# Nanobody edits on a YlxR family protein: what each side chain did at the interface

The target here is a YlxR family protein from Bacillota, and the sequence below may be only one domain of it. The binder is a nanobody that covers two neighboring patches. One runs through the target's C50, P51, V52, L53 and E54, with R18 and E22 close by. The other is a helical stretch including E86, I89, H90, L92, T93 and I94, followed by a loop with P97 and R101. It is a mixed surface: greasy side chains, several acids, two arginines and exposed backbone.

Computer models supplied both the structures and the outcomes below; none of it was measured. Whether any of these designs really binds is unknown.

Target sequence: MRPKHVPVRTCIGCQMRRPKREMIRIVRTPKGEVMVDPTGKRSGRGTYICPVLECLETAFKKNRLGGALDCSIGEEDMKRLRTELEERIHELTIKGPTGGRG

Starting nanobody sequence: QVQLQESGGGLVQAGGSLRLSCAASGTIDYLQFMGWYRQAPGKERELVAGISPGFMTDYADSVKGRFTISRDNAKNTVYLQMNSLKPEDTAVYYCAVAVLSRENLGKPNWYWGQGTQVTVSS

Backbone model:
């Protein structure tokens, strides 16, 4: 059984510290690719964003991903990452109901 | 607690249109998913359409091109425009929303409307 203490990380959107399991990981892989890491298991330098639109908007508006991942991210990759994050937020939300909870 | 107020159902002839509305109110930290599920007699409840707070949409194959989902984030309201209705669309339509609490972002809480009958006559 996992102990009472869980790993926490800082959201690059709102700067709040939260359990990392509550957030979305973005990773720079050893090959230099920047992508959303749904399982949290990909090798590489990671950073975290809360799974809410406000935090995604703030992180992108303030251009925080490159600094957090210690790399330059081009405009095309930033657009792709924003789409991937929005898709991940949707996936995490809709996996709840499978036929009408009530 | 979150309350859902649904409106817009009814009886319509095949080929006609209806617009469903659902407004969420109460204690809402982050309103994530908003959408519509439907359940016809003898069938399981199925997703009809969903929309994220960033306006990404998801549709059942059976309604693509005929139904359009939209949301107004300022009013916490979701709309389903249903055009070219078919008898097969006859069902009870349930508004559904998923909310995240600031206290636990890892567990969406789901809320369901009471259901709105849509009947499409041939």

Numbering simply counts along each chain, so it won't match standard antibody schemes.

In the starting model, CDR1 placed Y30 against V52, hydrogen-bonded Q32 to the backbone of P51, and set F33 against H90, T93 and I94. CDR2 put P53 on L53 and M56 beside E86 and E87. CDR3 contributed R102, L105 and W110, and framework residue W112 reached P97 and R101. Each variant below was built on the running best, and its edits were carried forward only if it was predicted to bind better.

## 1. L100G/N104R

Both edits were in CDR3. L100 made light contact with the target's P51 and V52, while N104 grazed E22. The variant swapped the first for glycine, which has no side chain, and the second for a long, positively charged arginine.

Predicted binding was much weaker, so the start remained the running best. The model did not settle on a reliable placement, so new contacts can't be read. Losing the leucine side chain may have hurt, but the pair doesn't show which edit mattered.

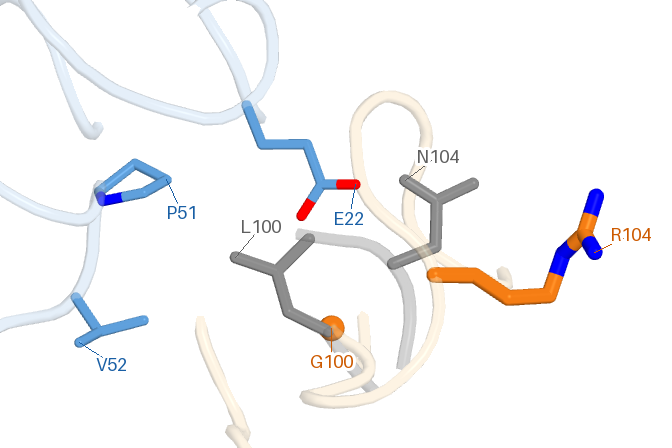
Close-up of L100G/N104R laid onto the earlier design's pose, with the old side chains in gray, the new ones in orange and the target's E22, P51 and V52 in blue. Only one of the repeated predictions is pictured each time, with dashes for its possible hydrogen bonds; only those that persist from model to model count as bonds in the text.

## 2. L105R

L105, also in CDR3, rested against the target's R18, C50 and P51, and its backbone hydrogen-bonded to E22. This edit replaced a medium-sized greasy side chain with a charged one.

The variant came out far behind in the prediction and was dropped. Its placement was too uncertain to assign contacts. A likely problem was putting a positive charge where a nonpolar side chain had sat, with the target's own R18 nearby.

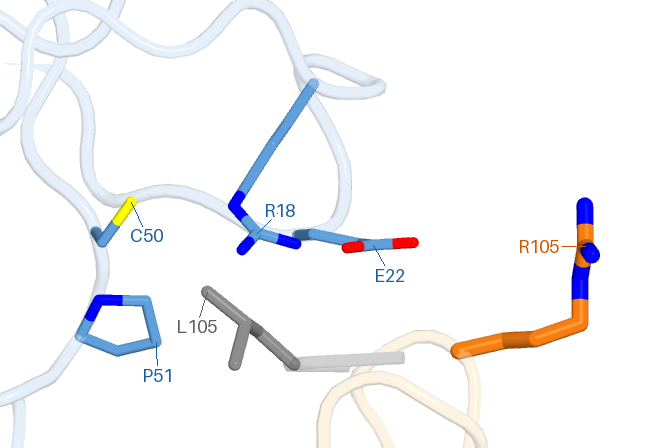
Close-up of L105R laid onto the earlier design's pose, with the target's R18, E22, C50 and P51.

## 3. M56R/P108V

M56 in CDR2 lay against two target acids, E86 and E87. P108 in CDR3 made slight contact with L92 and T93. The edits brought in arginine at 56 and valine at 108.

Predicted binding was stronger, and this variant became the running best. R56 still sat against E86 and now formed a salt bridge with E87, while V108 made fuller contact with T93. Positive charge facing acids is a plausible source of the gain, though the two edits were not separated.

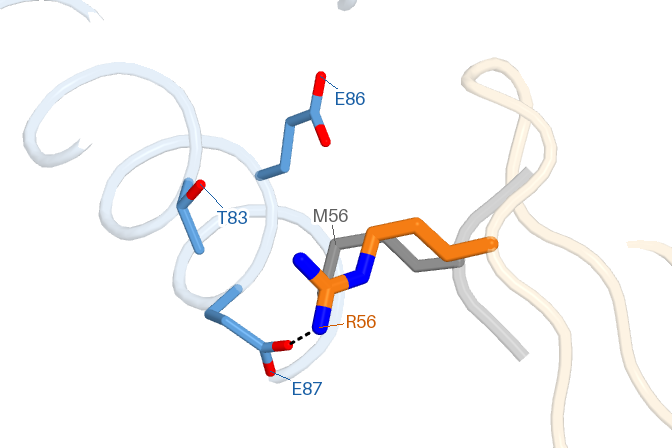
Close-up of M56R, with the target's T83, E86 and E87.

## 4. G54V/R56K

This variant returned to CDR2. G54 only brushed the target's L53, and R56 was the residue paired with E87. The edits added a branched greasy side chain at 54 and exchanged one positive residue for another at 56.

It was predicted to bind more weakly than the running best, which stayed in place. V54 reached E86 and I89, and K56 kept the salt bridge while touching H90. The pose shifted, however: P53 lost L53, V108 lost T93 and L105 traded P51 for E22. The new contacts perhaps didn't repay those losses, and blame can't be split between the edits.

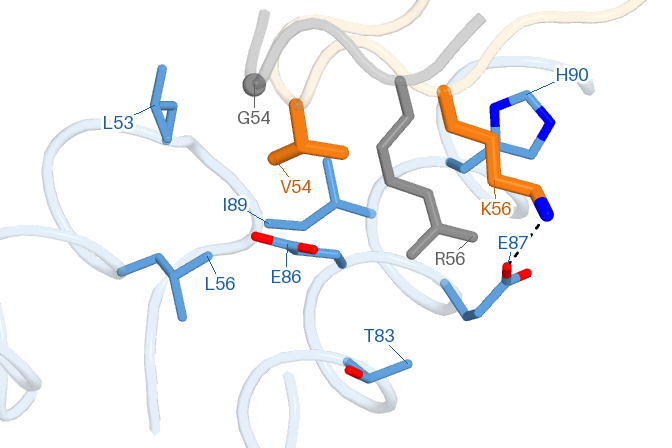
Close-up of G54V/R56K, with the target's L53, L56, T83, E86, E87, I89 and H90.

## 5. L100H/L105G

Two CDR3 leucines changed together. L100 lightly touched P51 and V52; L105 sat on R18, C50 and P51, with its backbone bonded to E22. Histidine went in at 100 and glycine at 105.

The prediction put this variant far behind. H100 did gain contact with V52 and E54, including a hydrogen bond to E54, and Q32 found hydrogen bonds to T93 and the backbone of L53. But G105 only skimmed R18, C50 and C55, the pose moved, and R102's backbone bond to R18 disappeared. Loss of the greasy side chain at 105 probably contributed, though H100 may have too.

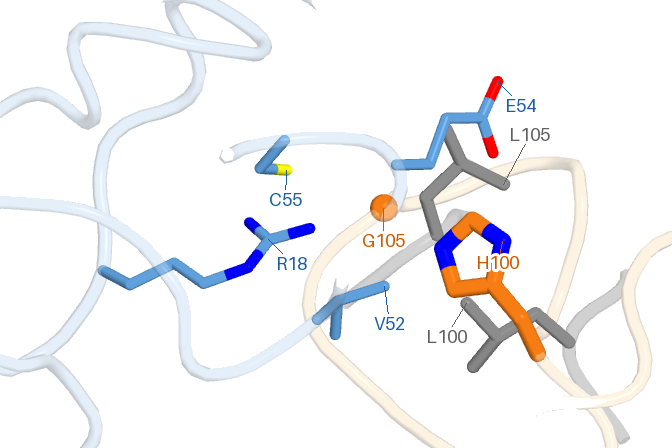
Close-up of L100H/L105G, with the old binder laid onto the new pose and the target's R18, V52, E54 and C55.

## 6. G54E/R102H

G54 in CDR2 still had only faint contact with the target's L53. R102 in CDR3 hydrogen-bonded to R18 through its backbone. Here glutamate replaced the glycine and histidine replaced the arginine.

Predicted binding fell a long way, despite a busier contact list. The binder's new E54 touched L53 and E86, and H102 kept the backbone bond and added another hydrogen bond to R18. Y30, W110 and W112 also picked up contacts, while V108 lost T93. One possible cost was the new acid's place beside the target's acidic E86, but R102H changed at the same time.

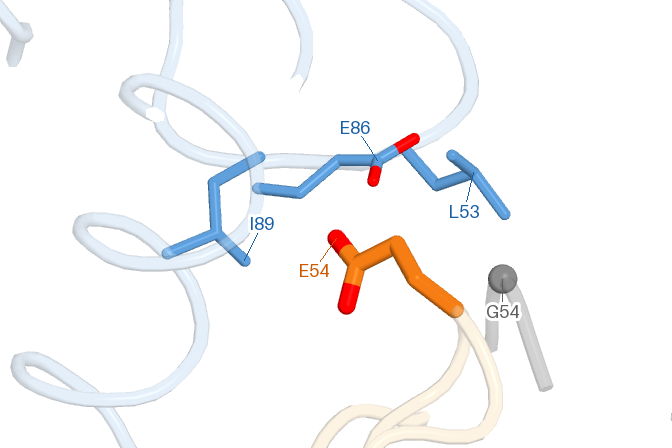
Close-up of G54E, with the target's L53, E86 and I89.

## 7. L105Y

Position 105 was edited alone again. The running best had leucine there, against R18, C50 and P51, with the backbone bond to E22. Tyrosine is larger, aromatic and carries a polar hydroxyl.

This came out far behind in the prediction, and the leucine stayed. Oddly, Y105 kept every one of those contacts, including the backbone bond, and added E22 and V52 to its neighbors. The contacts therefore don't explain the drop; the extra bulk or the hydroxyl may have fitted poorly.

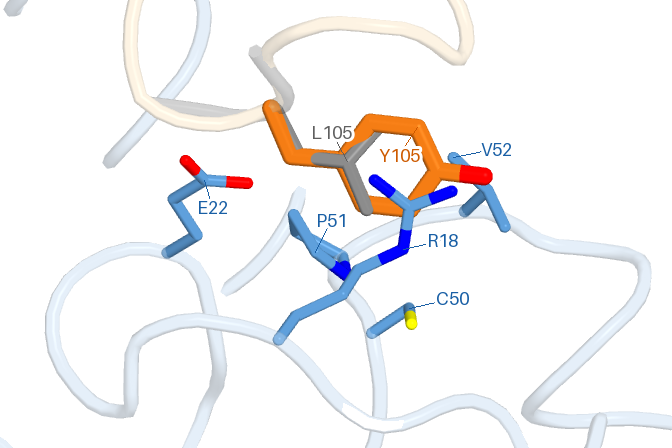
Close-up of L105Y, with the target's R18, E22, C50, P51 and V52.

## 8. L100F/W110R

L100 had its light contact with P51 and V52. W110, near the end of CDR3, lay against the target's I94 in the running best. The variant put phenylalanine at 100 and arginine at 110.

Predicted binding was much weaker. F100 made firmer contact with P51 and T93, and D58 gained a hydrogen bond to H90. R110, though, merely skirted T93, K95, G96 and P97, and P53 and V108 lost their contacts with L53 and T93. Giving up a broad aromatic side chain beside I94 was a likely cost, but the edits weren't tested apart.

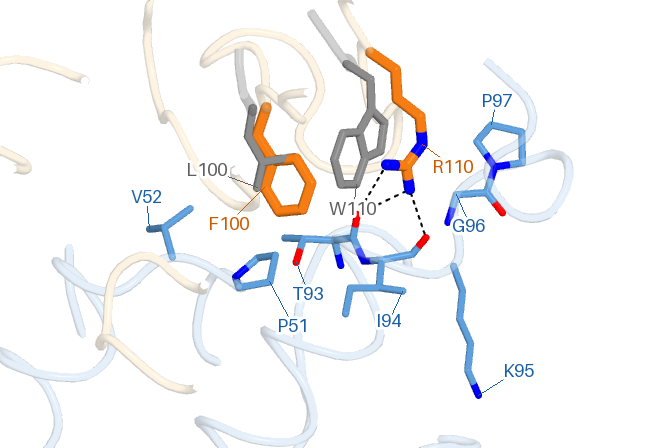
Close-up of L100F/W110R, with the target's P51, V52, T93, I94, K95, G96 and P97.

## 9. A98Y/W110I

A98 in CDR3 sat lightly near T93, and W110 was again the residue against I94. The edits put a large tyrosine in place of the small alanine and isoleucine in place of the tryptophan.

The variant ranked far below the running best in the prediction, and no trustworthy placement emerged for either new residue. Isoleucine is greasy but lacks tryptophan's aromatic surface, which may have mattered. The bulk added at 98 is an equally open possibility.

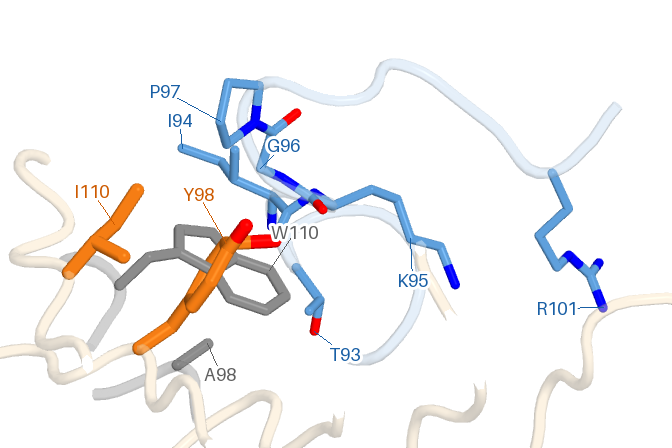
Close-up of A98Y/W110I, with the target's T93, I94, K95, G96, P97 and R101.

## 10. L105S

The leucine at 105, with its contacts to R18, C50 and P51 and its backbone bond to E22, was replaced by serine, which is both smaller and polar.

Predicted binding was again much weaker, and the running best was unchanged. The model gave no dependable view of S105. Serine has little nonpolar surface to offer where leucine had sat, a reasonable explanation for the loss.

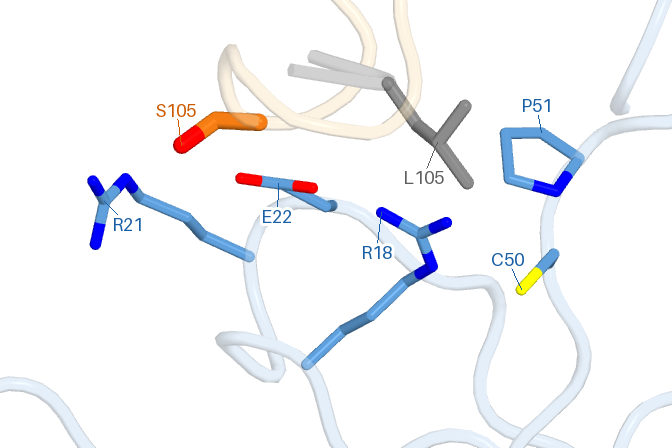
Close-up of L105S laid onto the earlier design's pose, with the target's R18, R21, E22, C50 and P51.

## 11. R102F

This variant changed R102 alone. The arginine's listed contact was a hydrogen bond from its backbone to the target's R18, which a new side chain could in principle leave intact. Phenylalanine removed the positive charge and added an aromatic ring.

The prediction had it far behind. F102 did keep the backbone bond, but the pose shifted: Q32 lost its bond to the backbone of P51, V108 lost T93 and W110 exchanged I94 for G96. Y30 and F33 gained contacts with L53 and T93. The lost charge may have mattered, although no listed contact shows what the arginine side chain had been doing.

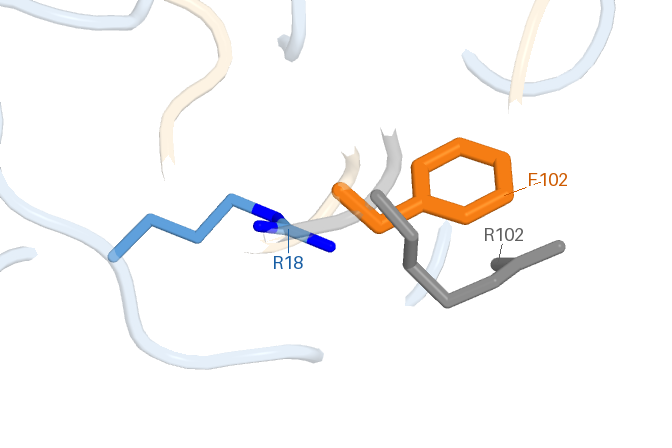
Close-up of R102F, with the target's R18.

## 12. Q32F

Q32 in CDR1 used its side chain to hydrogen-bond to the backbone of P51. The edit replaced that polar amide with phenylalanine's greasy ring.

Predicted binding dropped sharply, and the glutamine was kept. The new residue's position could not be pinned down. Phenylalanine's side chain can't make a hydrogen bond like the one glutamine made, so the loss of that link is the simplest inference.

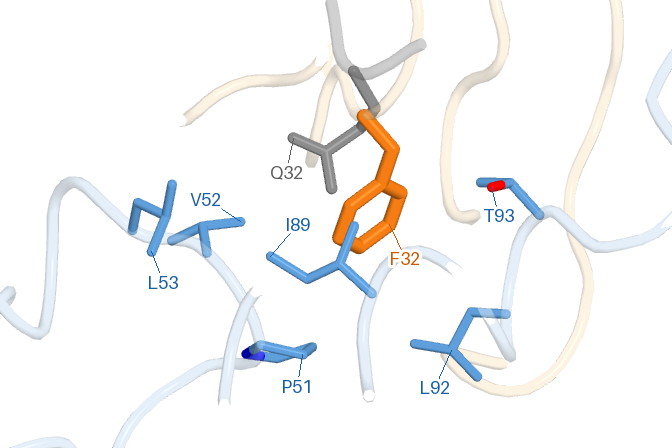
Close-up of Q32F, with the target's P51, V52, L53, I89, L92 and T93.

## 13. L100G/R102F

Two CDR3 positions seen before were combined here. L100 still had slight contact with P51 and V52, and R102 its backbone bond to R18. The edits were glycine at 100 and phenylalanine at 102.

The result was much weaker predicted binding, with neither residue placed reliably. R102F alone had also fallen far behind, so it may account for much of this result. What L100G added remains unclear.

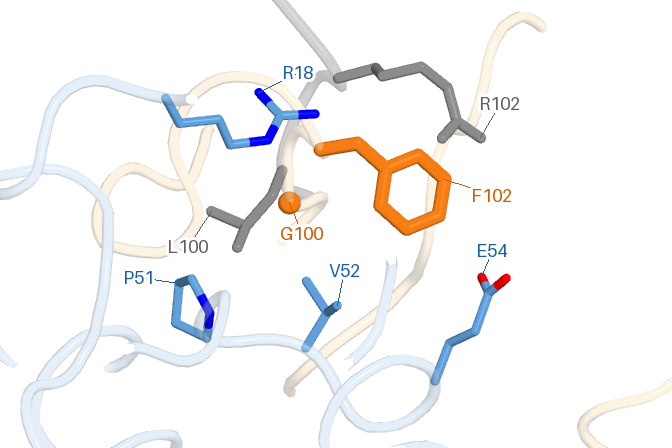
Close-up of L100G/R102F laid onto the earlier design's pose, with the target's R18, P51, V52 and E54.

## 14. S52M

S52 in CDR2 had no steady contact with the target. The edit replaced this small polar residue with methionine, which is longer, flexible and mostly nonpolar.

The variant came out ahead in the prediction and became the new running best, now carrying S52M, M56R and P108V. M52 lay against I89, H90 and T93. F55 also gained contact with L53 and E86, and Q32 added a hydrogen bond to T93. The likely reason is greasy contact where serine had offered almost none.

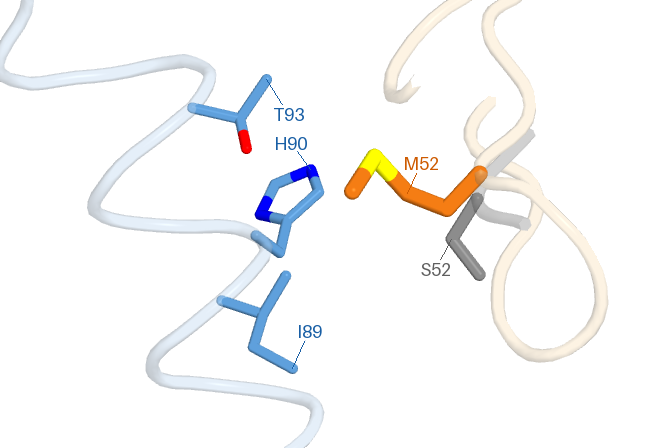
Close-up of S52M, with the target's I89, H90 and T93.

## 15. Y30L/W110Q

Y30 in CDR1 rested on V52, and W110 in CDR3 on I94. Leucine replaced the first and glutamine the second, so both positions lost an aromatic ring.

Predicted binding was much weaker than the running best. L30 still touched V52 and Q32 gained contact with T93, but Q110 had only passing contact with T93, I94 and K95. The thinner contact at 110 fits the loss of a large aromatic side chain, though Y30L can't be ruled out as a cause.

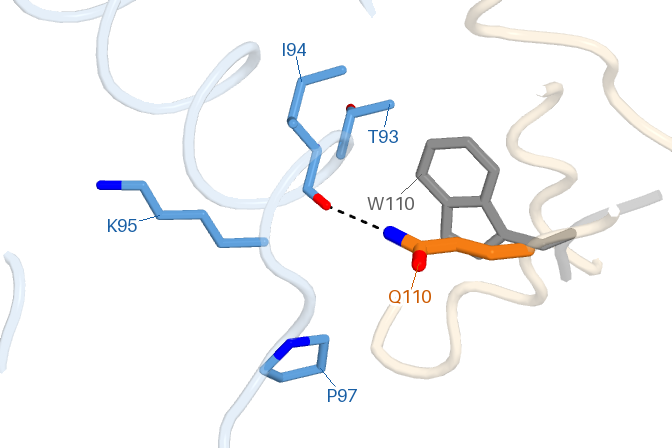
Close-up of W110Q, with the target's T93, I94, K95 and P97.

## 16. R102G/Y111A

R102 still offered its backbone bond to R18. Its near neighbor Y111 had no steady contact with the target. This variant cut both side chains back, to glycine and alanine.

It landed far behind in the prediction, and neither position could be placed with confidence. Glycine removed the arginine's charge and may also have loosened the loop. Y111A could have contributed as well, and the pair doesn't tell them apart.

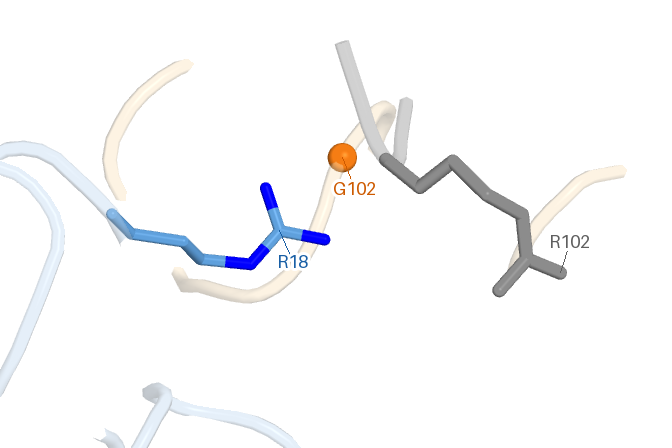
Close-up of R102G laid onto the earlier design's pose, with the target's R18.

## 17. Y30K

Y30, still against V52, was edited alone this time. Lysine gave up the aromatic ring for a positive charge, with the target's acidic E54 within possible reach.

Predicted binding was weaker, though the drop was not among the large ones. K30 did form a salt bridge with E54. The pose shifted, however: M52 lost I89, and F55 lost both L53 and E86, while Q32, F33 and Y37 found some new contacts. The new charge pair probably didn't make up for the lost nonpolar contact.

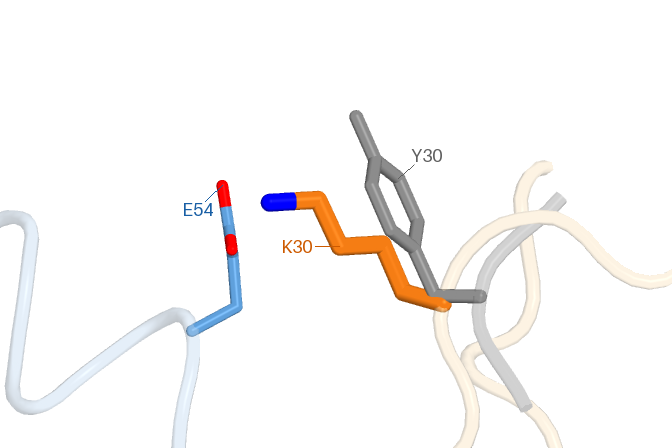
Close-up of Y30K, with the old binder laid onto the new pose and the target's E54.

## 18. F33Y

F33 in CDR1 sat against I94. Tyrosine is the closest natural relative of phenylalanine, keeping the ring and adding a hydroxyl.

The prediction showed essentially no difference, so the running best kept its phenylalanine. Y33 touched both T93 and I94, Q32 gained contact with T93 and D58 with H90, while M52 lost T93. Keeping the aromatic ring probably preserved most of what mattered.

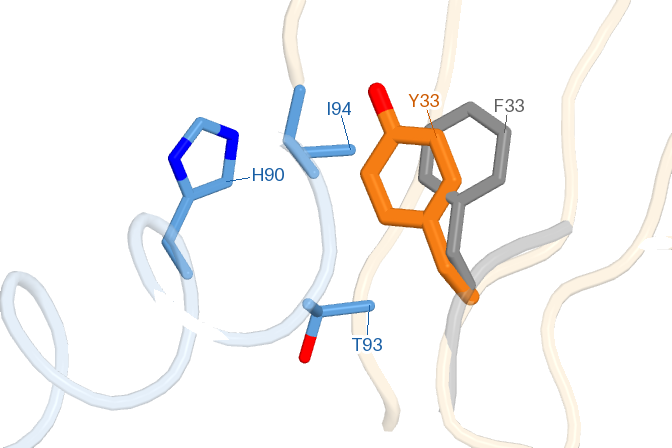
Close-up of F33Y, with the target's H90, T93 and I94.

## 19. Q32W/V108T

In the running best, Q32 hydrogen-bonded to the backbone of P51 and to T93, and also touched V52. V108 lay against T93. The edits introduced a very large aromatic residue at 32 and a more polar one of similar size at 108.

Predicted binding was far weaker, and the model could not place either residue reliably. Tryptophan lacks glutamine's amide and is much bulkier, so it was probably a poor replacement. V108T may have added to the loss.

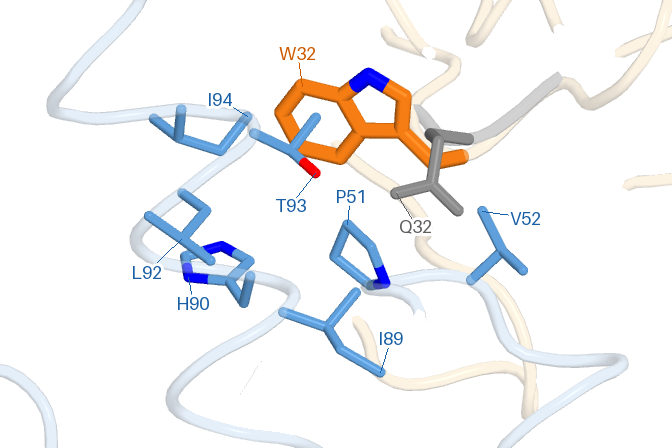
Close-up of Q32W laid onto the earlier design's pose, with the target's P51, V52, I89, H90, L92, T93 and I94.

## Where the design ended up

The overall best was the variant from trial 14, which differs from the start by S52M, M56R and P108V. Its predicted binding was much stronger than the starting design's, and its modelled interface was confident.

Final nanobody sequence: QVQLQESGGGLVQAGGSLRLSCAASGTIDYLQFMGWYRQAPGKERELVAGIMPGFRTDYADSVKGRFTISRDNAKNTVYLQMNSLKPEDTAVYYCAVAVLSRENLGKVNWYWGQGTQVTVSS

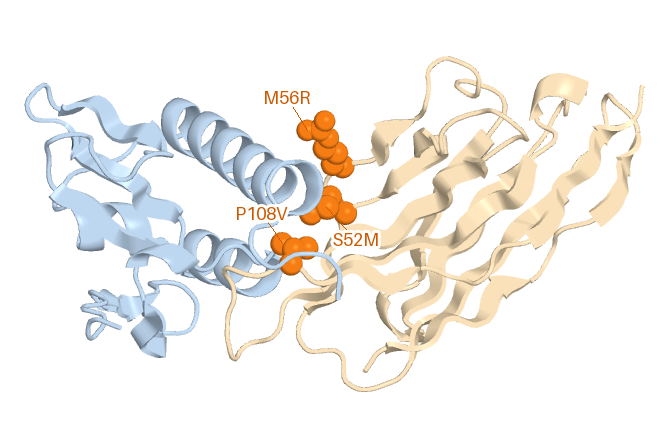
The whole final complex, with the target in pale blue, the binder in pale orange and the side chains that differ from the start as orange spheres.

## What this target wants from a binder

The clearest lesson is at 105. The predictions favor leucine there, a medium-sized nonpolar side chain beside R18, E22, C50 and P51. Arginine, serine and tyrosine each fell far behind on their own, as did glycine alongside L100H. Charged, small polar and bulky aromatic replacements are all best avoided.

At 32, they favor glutamine, whose side chain can hydrogen-bond to the backbone of P51 and to T93. Phenylalanine alone did badly, and so did tryptophan in a pair. Arginine is worth keeping at 102: phenylalanine alone was much weaker, and histidine and glycine did no better in company. The reason is open, since the arginine's listed contact comes from its backbone.

Facing the helix, nonpolar reach paid off. Methionine at 52, against I89, H90 and T93, is the one gain traced to a single edit. At 33 an aromatic ring is favored, with phenylalanine and tyrosine about equal. Tyrosine looks preferable at 30, where lysine was weaker even with a salt bridge to E54. Tryptophan at 110 probably matters too, as arginine, isoleucine and glutamine all accompanied large losses, but it was never edited alone.

Arginine at 56 and valine at 108 came ahead only as a pair, so their separate value is unknown. A positive charge near E86 and E87 makes sense, yet in the final model R56 is listed against H90 rather than in a salt bridge with E87. Glycine at 54 is the cautious choice, since valine and glutamate both appeared in losing pairs. L100 was never tested alone, so its role is unsettled.

The broader lesson is that a longer contact list didn't guarantee a better prediction. L105Y and Y30K both gained contacts and still fell behind. On this surface, the predictions favor filling quiet spots, as S52M did, while leaving the established CDR1 and CDR3 contacts undisturbed.